Client: The target is an anti-anti-sigma factor from Asanoa ferruginea: MAYAAGGNGRISISGDLGASSHLSIAVHRGPSTARVVAIGEVDTNSAEQLGAAVSGVLGGPPTALTIDVAGVTFLDTAGIFVLVRAHIFATDQGSTATVVNCQPPVRRVLEIAGIFLLLTDQ

The starting binder is a nanobody: QVQLVESGGGLVQAGGSLRLSCAASGSIFSTAFIGWYRQAPGKQRDFLAVINPGGDAEYADSVKGRFTISRDNAKNTAYLQMNSLKVEDTAVYYCAALVSLGGNTAYWGQGTQVTVSS

Co-folded model of the target and the binder:
Amino acid sequence: MAYAAGGNGRISISGDLGASSHLSIAVHRGPSTARVVAIGEVDTNSAEQLGAAVSGVLGGPPTALTIDVAGVTFLDTAGIFVLVRAHIFATDQGSTATVVNCQPPVRRVLEIAGIFLLLTDQ
Amino acid sequence: QVQLVESGGGLVQAGGSLRLSCAASGSIFSTAFIGWYRQAPGKQRDFLAVINPGGDAEYADSVKGRFTISRDNAKNTAYLQMNSLKVEDTAVYYCAALVSLGGNTAYWGQGTQVTVSS
Repeated sequence: MAYAAGGNGRISISGDLGASSHLSIAVHRGPSTARVVAIGEVDTNSAEQLGAAVSGVLGGPPTALTIDVAGVTFLDTAGIFVLVRAHIFATDQGSTATVVNCQPPVRRVLEIAGIFLLLTDQ
Repeated sequence: QVQLVESGGGLVQAGGSLRLSCAASGSIFSTAFIGWYRQAPGKQRDFLAVINPGGDAEYADSVKGRFTISRDNAKNTAYLQMNSLKVEDTAVYYCAALVSLGGNTAYWGQGTQVTVSS
């Protein structure tokens, strides 16, 4: 159920759970490929939105999924775990899930977590 | 190479508890992310929990507060403590390891059956 809220919270008119201050997701599908484009901040409040988009792609036939984070300005532990979960799940499905276009702040977060090379297929 | 072996599954009454183990071969366990998943017949494999090398964990909403993932790096073993079990938790439970060694690799165990009876 979507809420619009005022006061010291954010105001949003939306039908989606996991509304964040500014995370937008676009999904582009091909026959055996897909691209999930994320723009904004991936945090505890928005990570489920990204996770749902990725799960929707990976739940079908084997797919080479690209997760494009060129527009991602912030990534916390919740975001890291979404990316890790996606990578793990892809291997069960015979798919791949590769993170691309990490900007310096996101790259540094993934490097500190020890998974940058793994997730970016470097 | 990493091999994972799950154990601890079995038959348990609803409301009961069960602890699953995931024993890993190889010295790289301490740097791995470890996940637990489950699969009921005819359903897609579901994410349950994941833990990083430092012990931080994340859970699926469906199991938060009932399941706890943990790890003992000295024993190359991860655990899933499952409390307040429901019939809907009946499934084959799998562990997976994501390691940062050459190539794209999640390693999966063979699975252990958990059956929750009412």

Where do they meet?

Consultant: Mainly on a helical face of the target, where hydrophobic F81, V84, I88, I115 and L118 lie beside R85, H87, T91 and D92. The nanobody, numbered sequentially, uses both its CDR loops and its framework. Its F33, V50, N52 and E58 gather around target F81, L98 rests on target H87, I88 and L118, and R45 forms a salt bridge with target D92. Nothing here is measured: every structure and every effect on binding is a model's prediction. Each round is compared with the template, the best design so far.

Client: True or false: N52W, in CDR2, would boost affinity for the target.

Consultant: False; predicted affinity goes down. N52 lies against target F81, whereas the tryptophan variant has no reliable pose. The bulky double ring may not fit there.

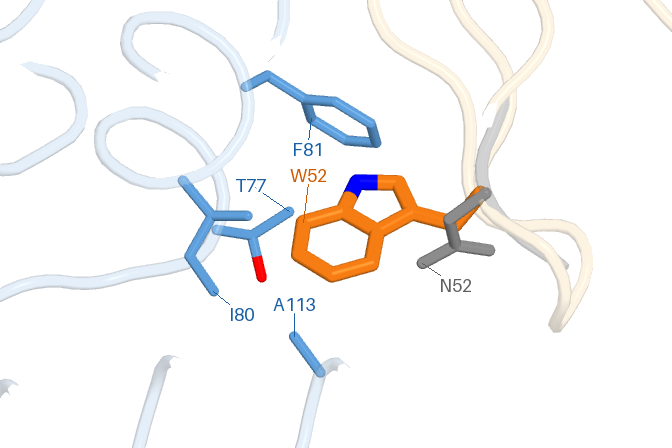
N52W overlaid on the template's pose near target I80 and F81, with the old side chain gray, the new one orange and target residues blue. The close-ups each come from a single predicted structure, whose polar contacts are dashed; only those that persist from model to model count as bonds in the text.

Client: How does T105R, in CDR3, compare with the template?

Consultant: It far outperforms it in predicted affinity and becomes the new template. Arginine only grazes target H87 and L118, as threonine did. Elsewhere, binder Q44 gains a hydrogen bond to target Q93, and binder V50 reaches target R85. Arginine's own contacts don't explain so large a gain.

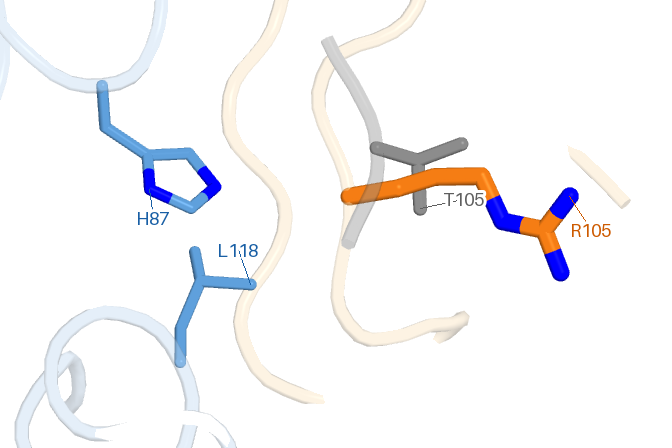
T105R beside target H87 and L118.

Client: What would you expect from F33G, in CDR1?

Consultant: Expect much weaker binding. The F33 ring nestles among target I80, F81, V84 and I115. Glycine keeps no steady contact, and the binder sits differently. That suggests the ring anchors it by covering this hydrophobic patch.

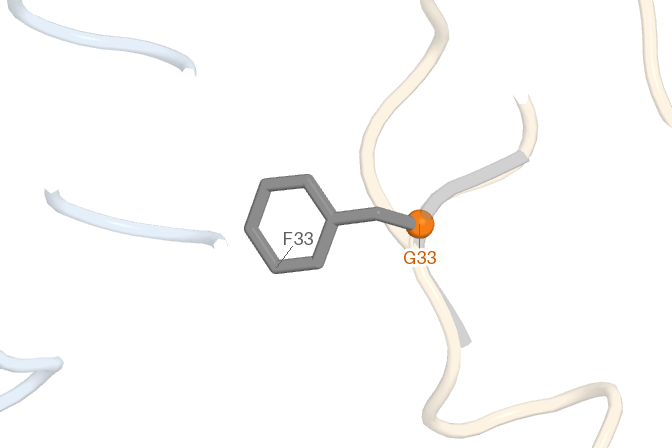
F33G, with the old binder overlaid on the new pose and no target residue near enough to draw.

Client: After S100M, in CDR3, does binding go down?

Consultant: Yes, predicted binding drops sharply. Serine donates a hydrogen bond to the backbone of target G114. Methionine gives that up to lie against target L117 and L118, while binder Q44 gains contact with target G59. The added hydrophobic contact apparently cannot replace a small polar group that fits.

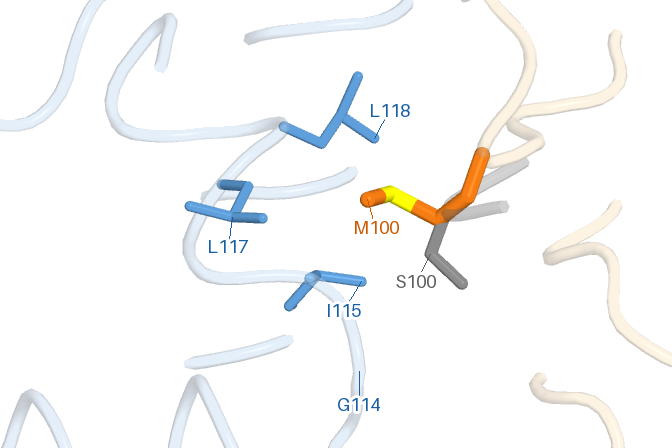
S100M near target G114, L117 and L118.

Client: Is it correct that N104I, also in CDR3, outperforms the template?

Consultant: No; it is predicted to underperform by a wide margin. N104 rests on target L118, which might seem to invite a hydrophobic residue, yet isoleucine leaves the pose uncertain. Perhaps the loop needs asparagine's polarity, or cannot accommodate branching so near the backbone.

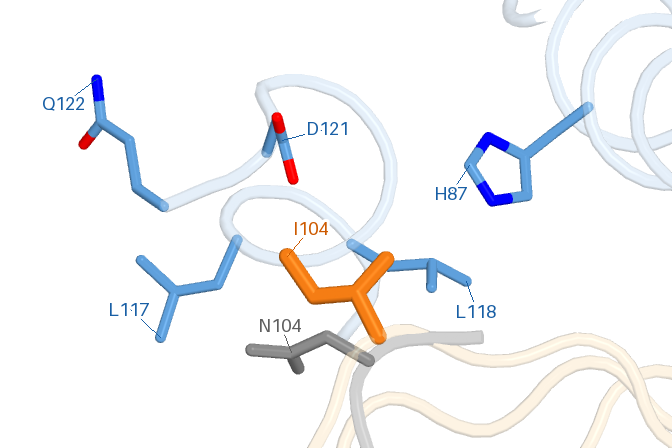
N104I near target H87, L118 and D121.

Client: True or false: E58K, in CDR2, would raise affinity.

Consultant: False; computed affinity falls steeply. In the template, E58 touches target F81 and forms a salt bridge with target R85. With lysine, no dependable pose emerges, plausibly because attraction to that arginine turns into repulsion.

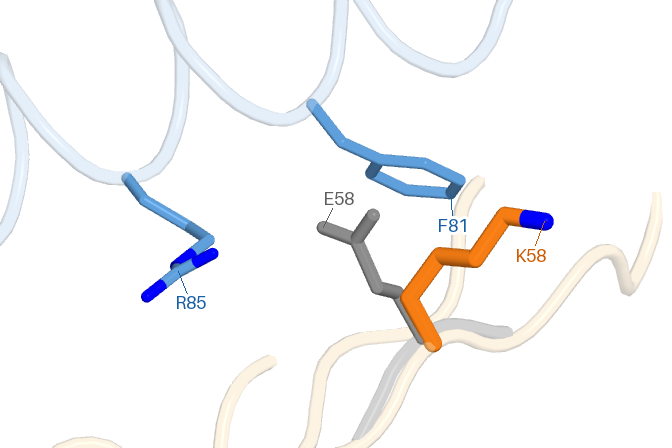
E58K overlaid on the template's pose, beside target F81 and R85.

Client: How does the combination of N52F, A96I and N104G compare?

Consultant: It falls far short in the predictions. In the template, N52 meets target F81, A96 in CDR3 brushes target I88, and N104 meets target L118. The variant has no trustworthy pose. Swaps at 52 and 104 have already hurt singly, but these exact changes cannot be judged separately.

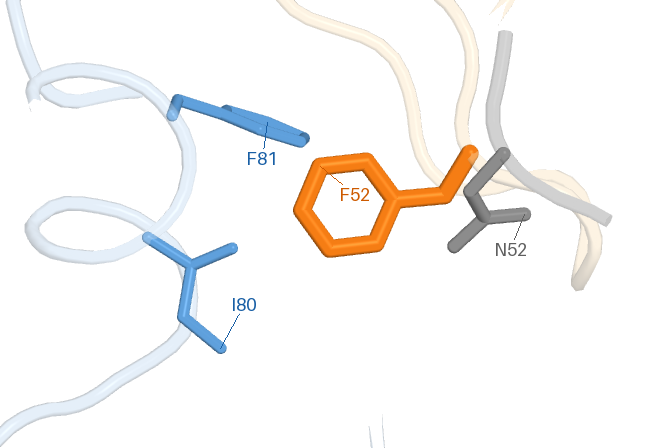
N52F near target I80 and F81.

Client: What would you expect from F33L, I51P and R105G together?

Consultant: Expect far weaker binding, with no settled pose. Leucine shrinks the side chain covering target I80, F81, V84 and I115. Proline constrains the CDR2 backbone where I51 skims target F81, and glycine removes the arginine that helped earlier. Any of these could contribute.

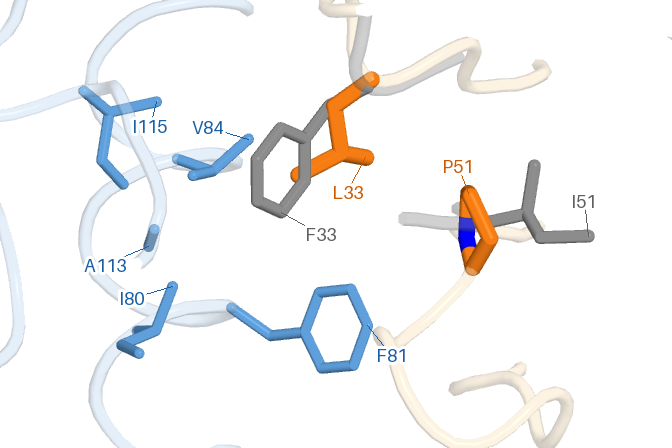
F33L and I51P overlaid on the template's pose, near target I80, F81, V84 and I115.

Client: Does binding go down with I51P, L98I and S100G?

Consultant: Yes, modelled binding goes down a long way, and the pose is unresolved. Besides the proline, this changes the shape of L98 in CDR3, which fits against target V84, H87, I88 and L118, and removes the hydroxyl that bonds to target G114. The loss belongs to the set as a whole.

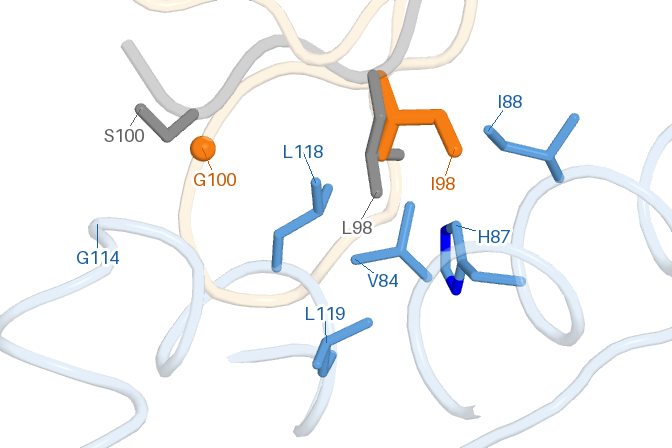
L98I and S100G overlaid on the template's pose, near target H87, I88, G114 and L118.

Client: Is it correct that R105K beats the template?

Consultant: No; predicted performance is on par, so arginine stays. Lysine sits more closely against target H87 and L118 and adds a salt bridge to target D121, with no net benefit. The length and positive charge the two residues share may matter more than any particular contact.

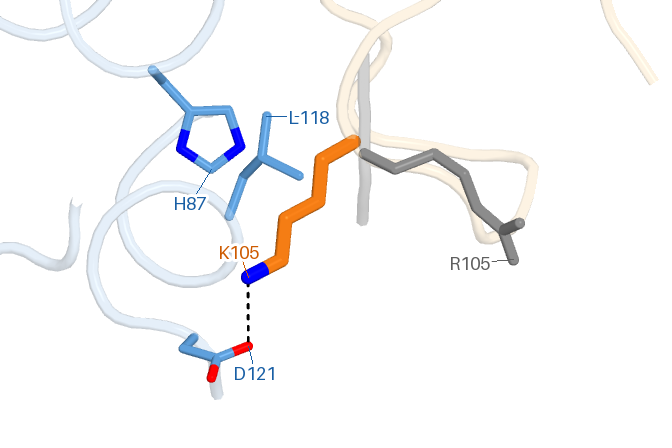
R105K near target H87, L118 and D121.

Client: True or false: R105N would improve affinity.

Consultant: False; predicted affinity goes down heavily. Asparagine loses even the light touch on target H87 and L118, and the bond from binder Q44 to target Q93 disappears. Like the original threonine, it is short and neutral, which supports the idea that a long, positive side chain suits 105.

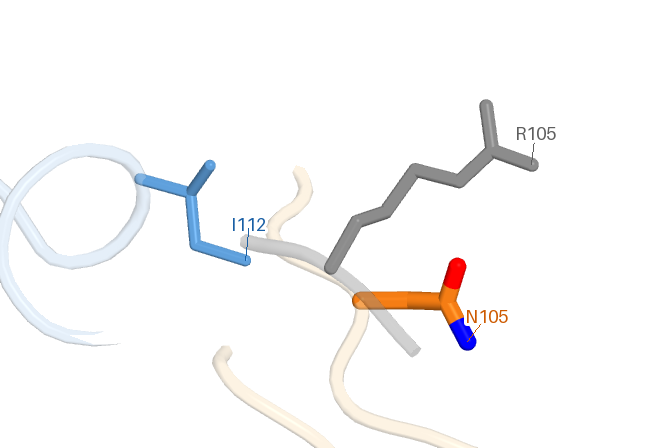
R105N near target I112, with the old binder overlaid on the new pose.

Client: How does V50Y, in CDR2, measure up?

Consultant: Its computed affinity falls well short of the template's. Valine contacts target F81 and R85, while tyrosine contacts target I80, F81 and V84 with the binder repositioned. The rigid ring may be too large for the original arrangement.

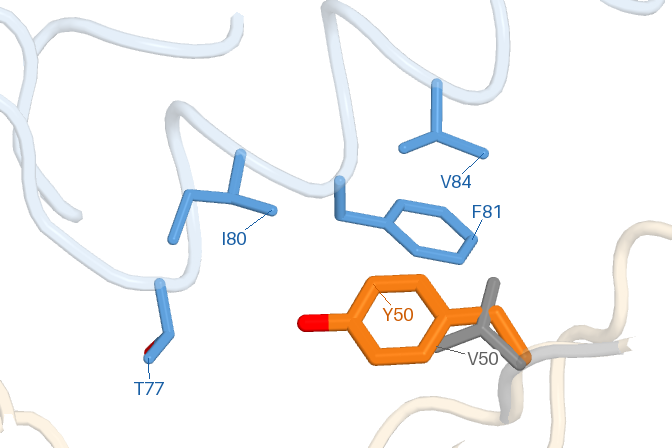
V50Y near target I80, F81 and V84, with the old binder overlaid on the new pose.

Client: What would you expect from A96T?

Consultant: Expect weaker binding. Threonine presses on target I88, which alanine only brushes. But binder Q44 loses its hydrogen bonds to target Q93 and the G59 backbone, and binder V50 leaves target R85. Extra bulk here may nudge the binder away from contacts elsewhere.

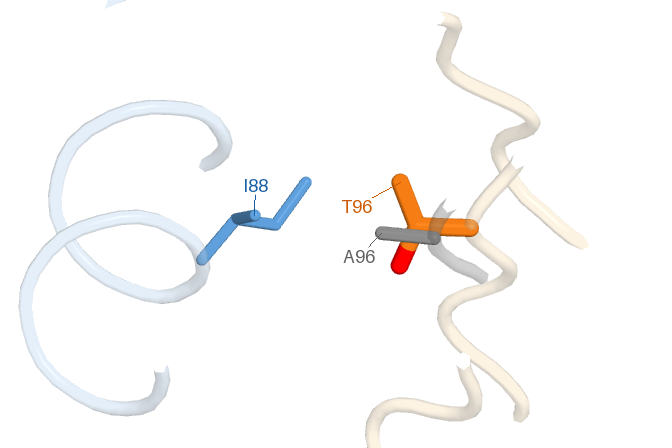
A96T beside target I88.

Client: After E58D, does binding go down?

Consultant: No, predicted binding goes up instead, and this becomes the template. Aspartate keeps the contact with target F81 but loses the salt bridge to target R85, so the contacts don't account for the gain. Possibly the shorter side chain fits better while keeping a negative charge nearby.

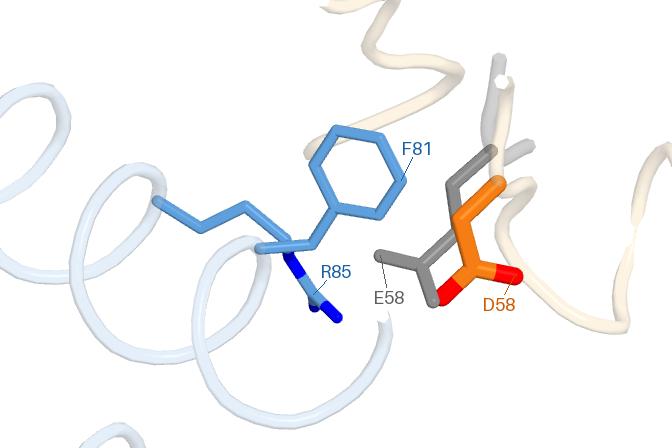
E58D beside target F81 and R85.

Client: Is it correct that D58F outperforms this template?

Consultant: No; it underperforms greatly in the model. Aspartate touches target F81, while phenylalanine spreads over target F81, R85 and I88 in an altered pose. More contact need not mean a better fit. Taken with the lysine result, this suggests that 58 prefers an acidic residue.

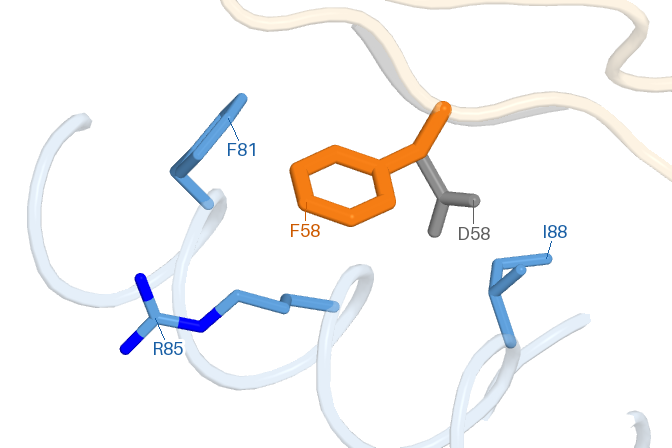
D58F near target F81, R85 and I88, with the old binder overlaid on the new pose.

Client: True or false: F33I, A57R and L98F together would boost affinity.

Consultant: False; predicted affinity plunges, and no convincing pose is found. The set reshapes both the F33 and L98 contacts around target V84, and puts a long, charged residue in CDR2 where A57 just reaches target F81. Disturbed hydrophobic packing is plausible, but no single swap can be blamed.

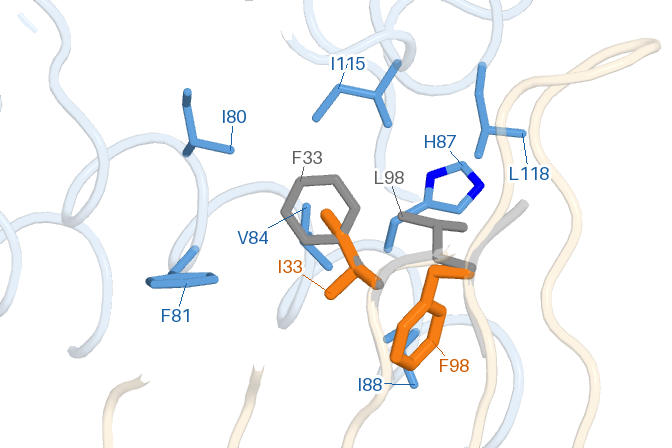
F33I and L98F overlaid on the template's pose, near target F81, V84, I88 and L118.

Client: How do D58E, L98V and R105E together compare?

Consultant: They fall short in predicted affinity, and the binder shifts. E58 restores the salt bridge to target R85. Residue 98 leaves target V84, H87, I88 and L118 for T77 and A113, while 105 trades a faint contact with target L118 for one with I112. Shortening the leucine, reversing the charge and undoing the aspartate could each play a part.

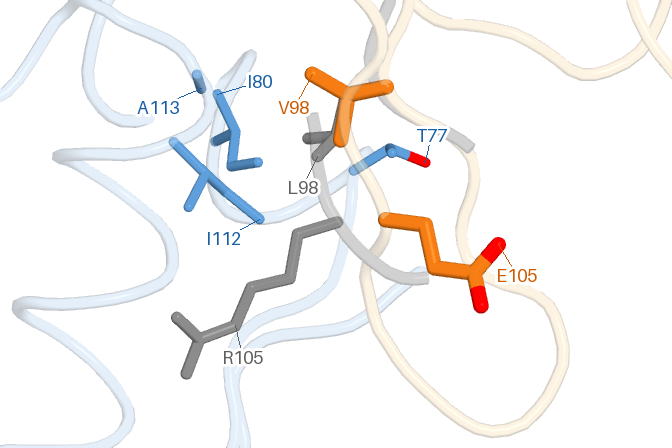
L98V and R105E near target T77, I112 and A113, with the old binder overlaid on the new pose.

Client: What would you expect from V50M with L101F and A106P in CDR3?

Consultant: Expect stronger binding; all three enter the template. Methionine keeps valine's contacts with target F81 and R85 and adds V84, perhaps because it can bend where tyrosine cannot. Residue 101 has no steady contact before or after. Proline sits on target I88 and T91, as alanine did, and may stiffen the loop.

Elsewhere, binder D56 reaches target T77 and binder D58 forms a salt bridge with target R85. The hydrogen bonds from binder Q44 to target G59 and from binder W108 to target T91 are lost. The credit cannot be divided among the swaps.

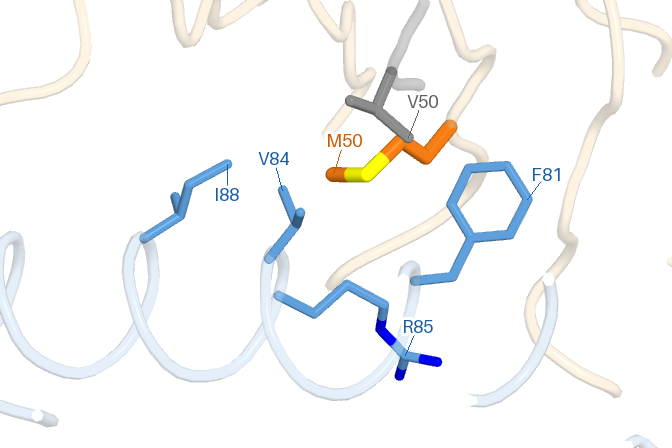
V50M near target F81, V84 and R85.

Client: Does binding go down after N104W?

Consultant: Yes, it is predicted to go down, so asparagine stays. Both residues make a backbone hydrogen bond to target H87. Tryptophan, however, exchanges asparagine's hydrogen bond to target D121 for packing against target L117 and L118. As with isoleucine, a hydrophobic replacement seems to suit this spot less well than the small amide.

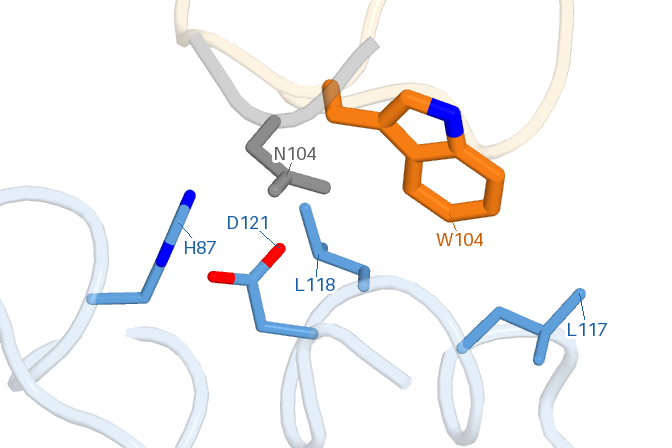
N104W near target H87, L117, L118 and D121.

Client: Which design is best overall?

Consultant: The one carrying T105R, E58D, V50M, L101F and A106P. It has a confidently modelled interface and is predicted to bind far better than the starting nanobody. Its sequence is: QVQLVESGGGLVQAGGSLRLSCAASGSIFSTAFIGWYRQAPGKQRDFLAMINPGGDADYADSVKGRFTISRDNAKNTAYLQMNSLKVEDTAVYYCAALVSFGGNRPYWGQGTQVTVSS

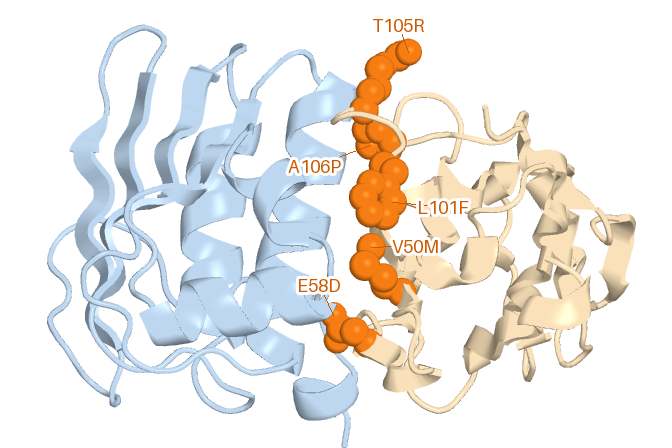
The final complex, with the target pale blue, the binder pale orange and side chains that differ from the start as orange spheres.

Client: So what does this target want from a binder?

Consultant: The predictions favor closely fitted hydrophobic side chains on its helical face. Binder F33 covers target I80, F81, V84 and I115, with M50 alongside. Binder L98 meets target H87, I88 and L118, and Y37, P106 and W108 also surround target I88. The evidence for L98, M50 and P106 comes only from combined swaps, and Y37 and W108 are never varied.

Around that core, the predictions favor polar and charged residues: asparagine at binder 52, a short acid at 58 near target R85, serine at 100 beside target G114, and asparagine at 104 facing target D121. Position 105 does best with arginine or lysine, although its direct contacts don't explain why. Binder R45 keeps its salt bridge to target D92, while binder D61 lies near the like-charged target E48, a possible weakness that remains unexplored.

The predictions argue against stripping the side chain from 33, placing large rings at 50, 52 or 58, making 58 positive, enlarging 96, or putting a short, neutral residue at 105. They also disfavor trading the polar residues at 100 and 104 for bulky hydrophobic ones, even with target leucines within reach.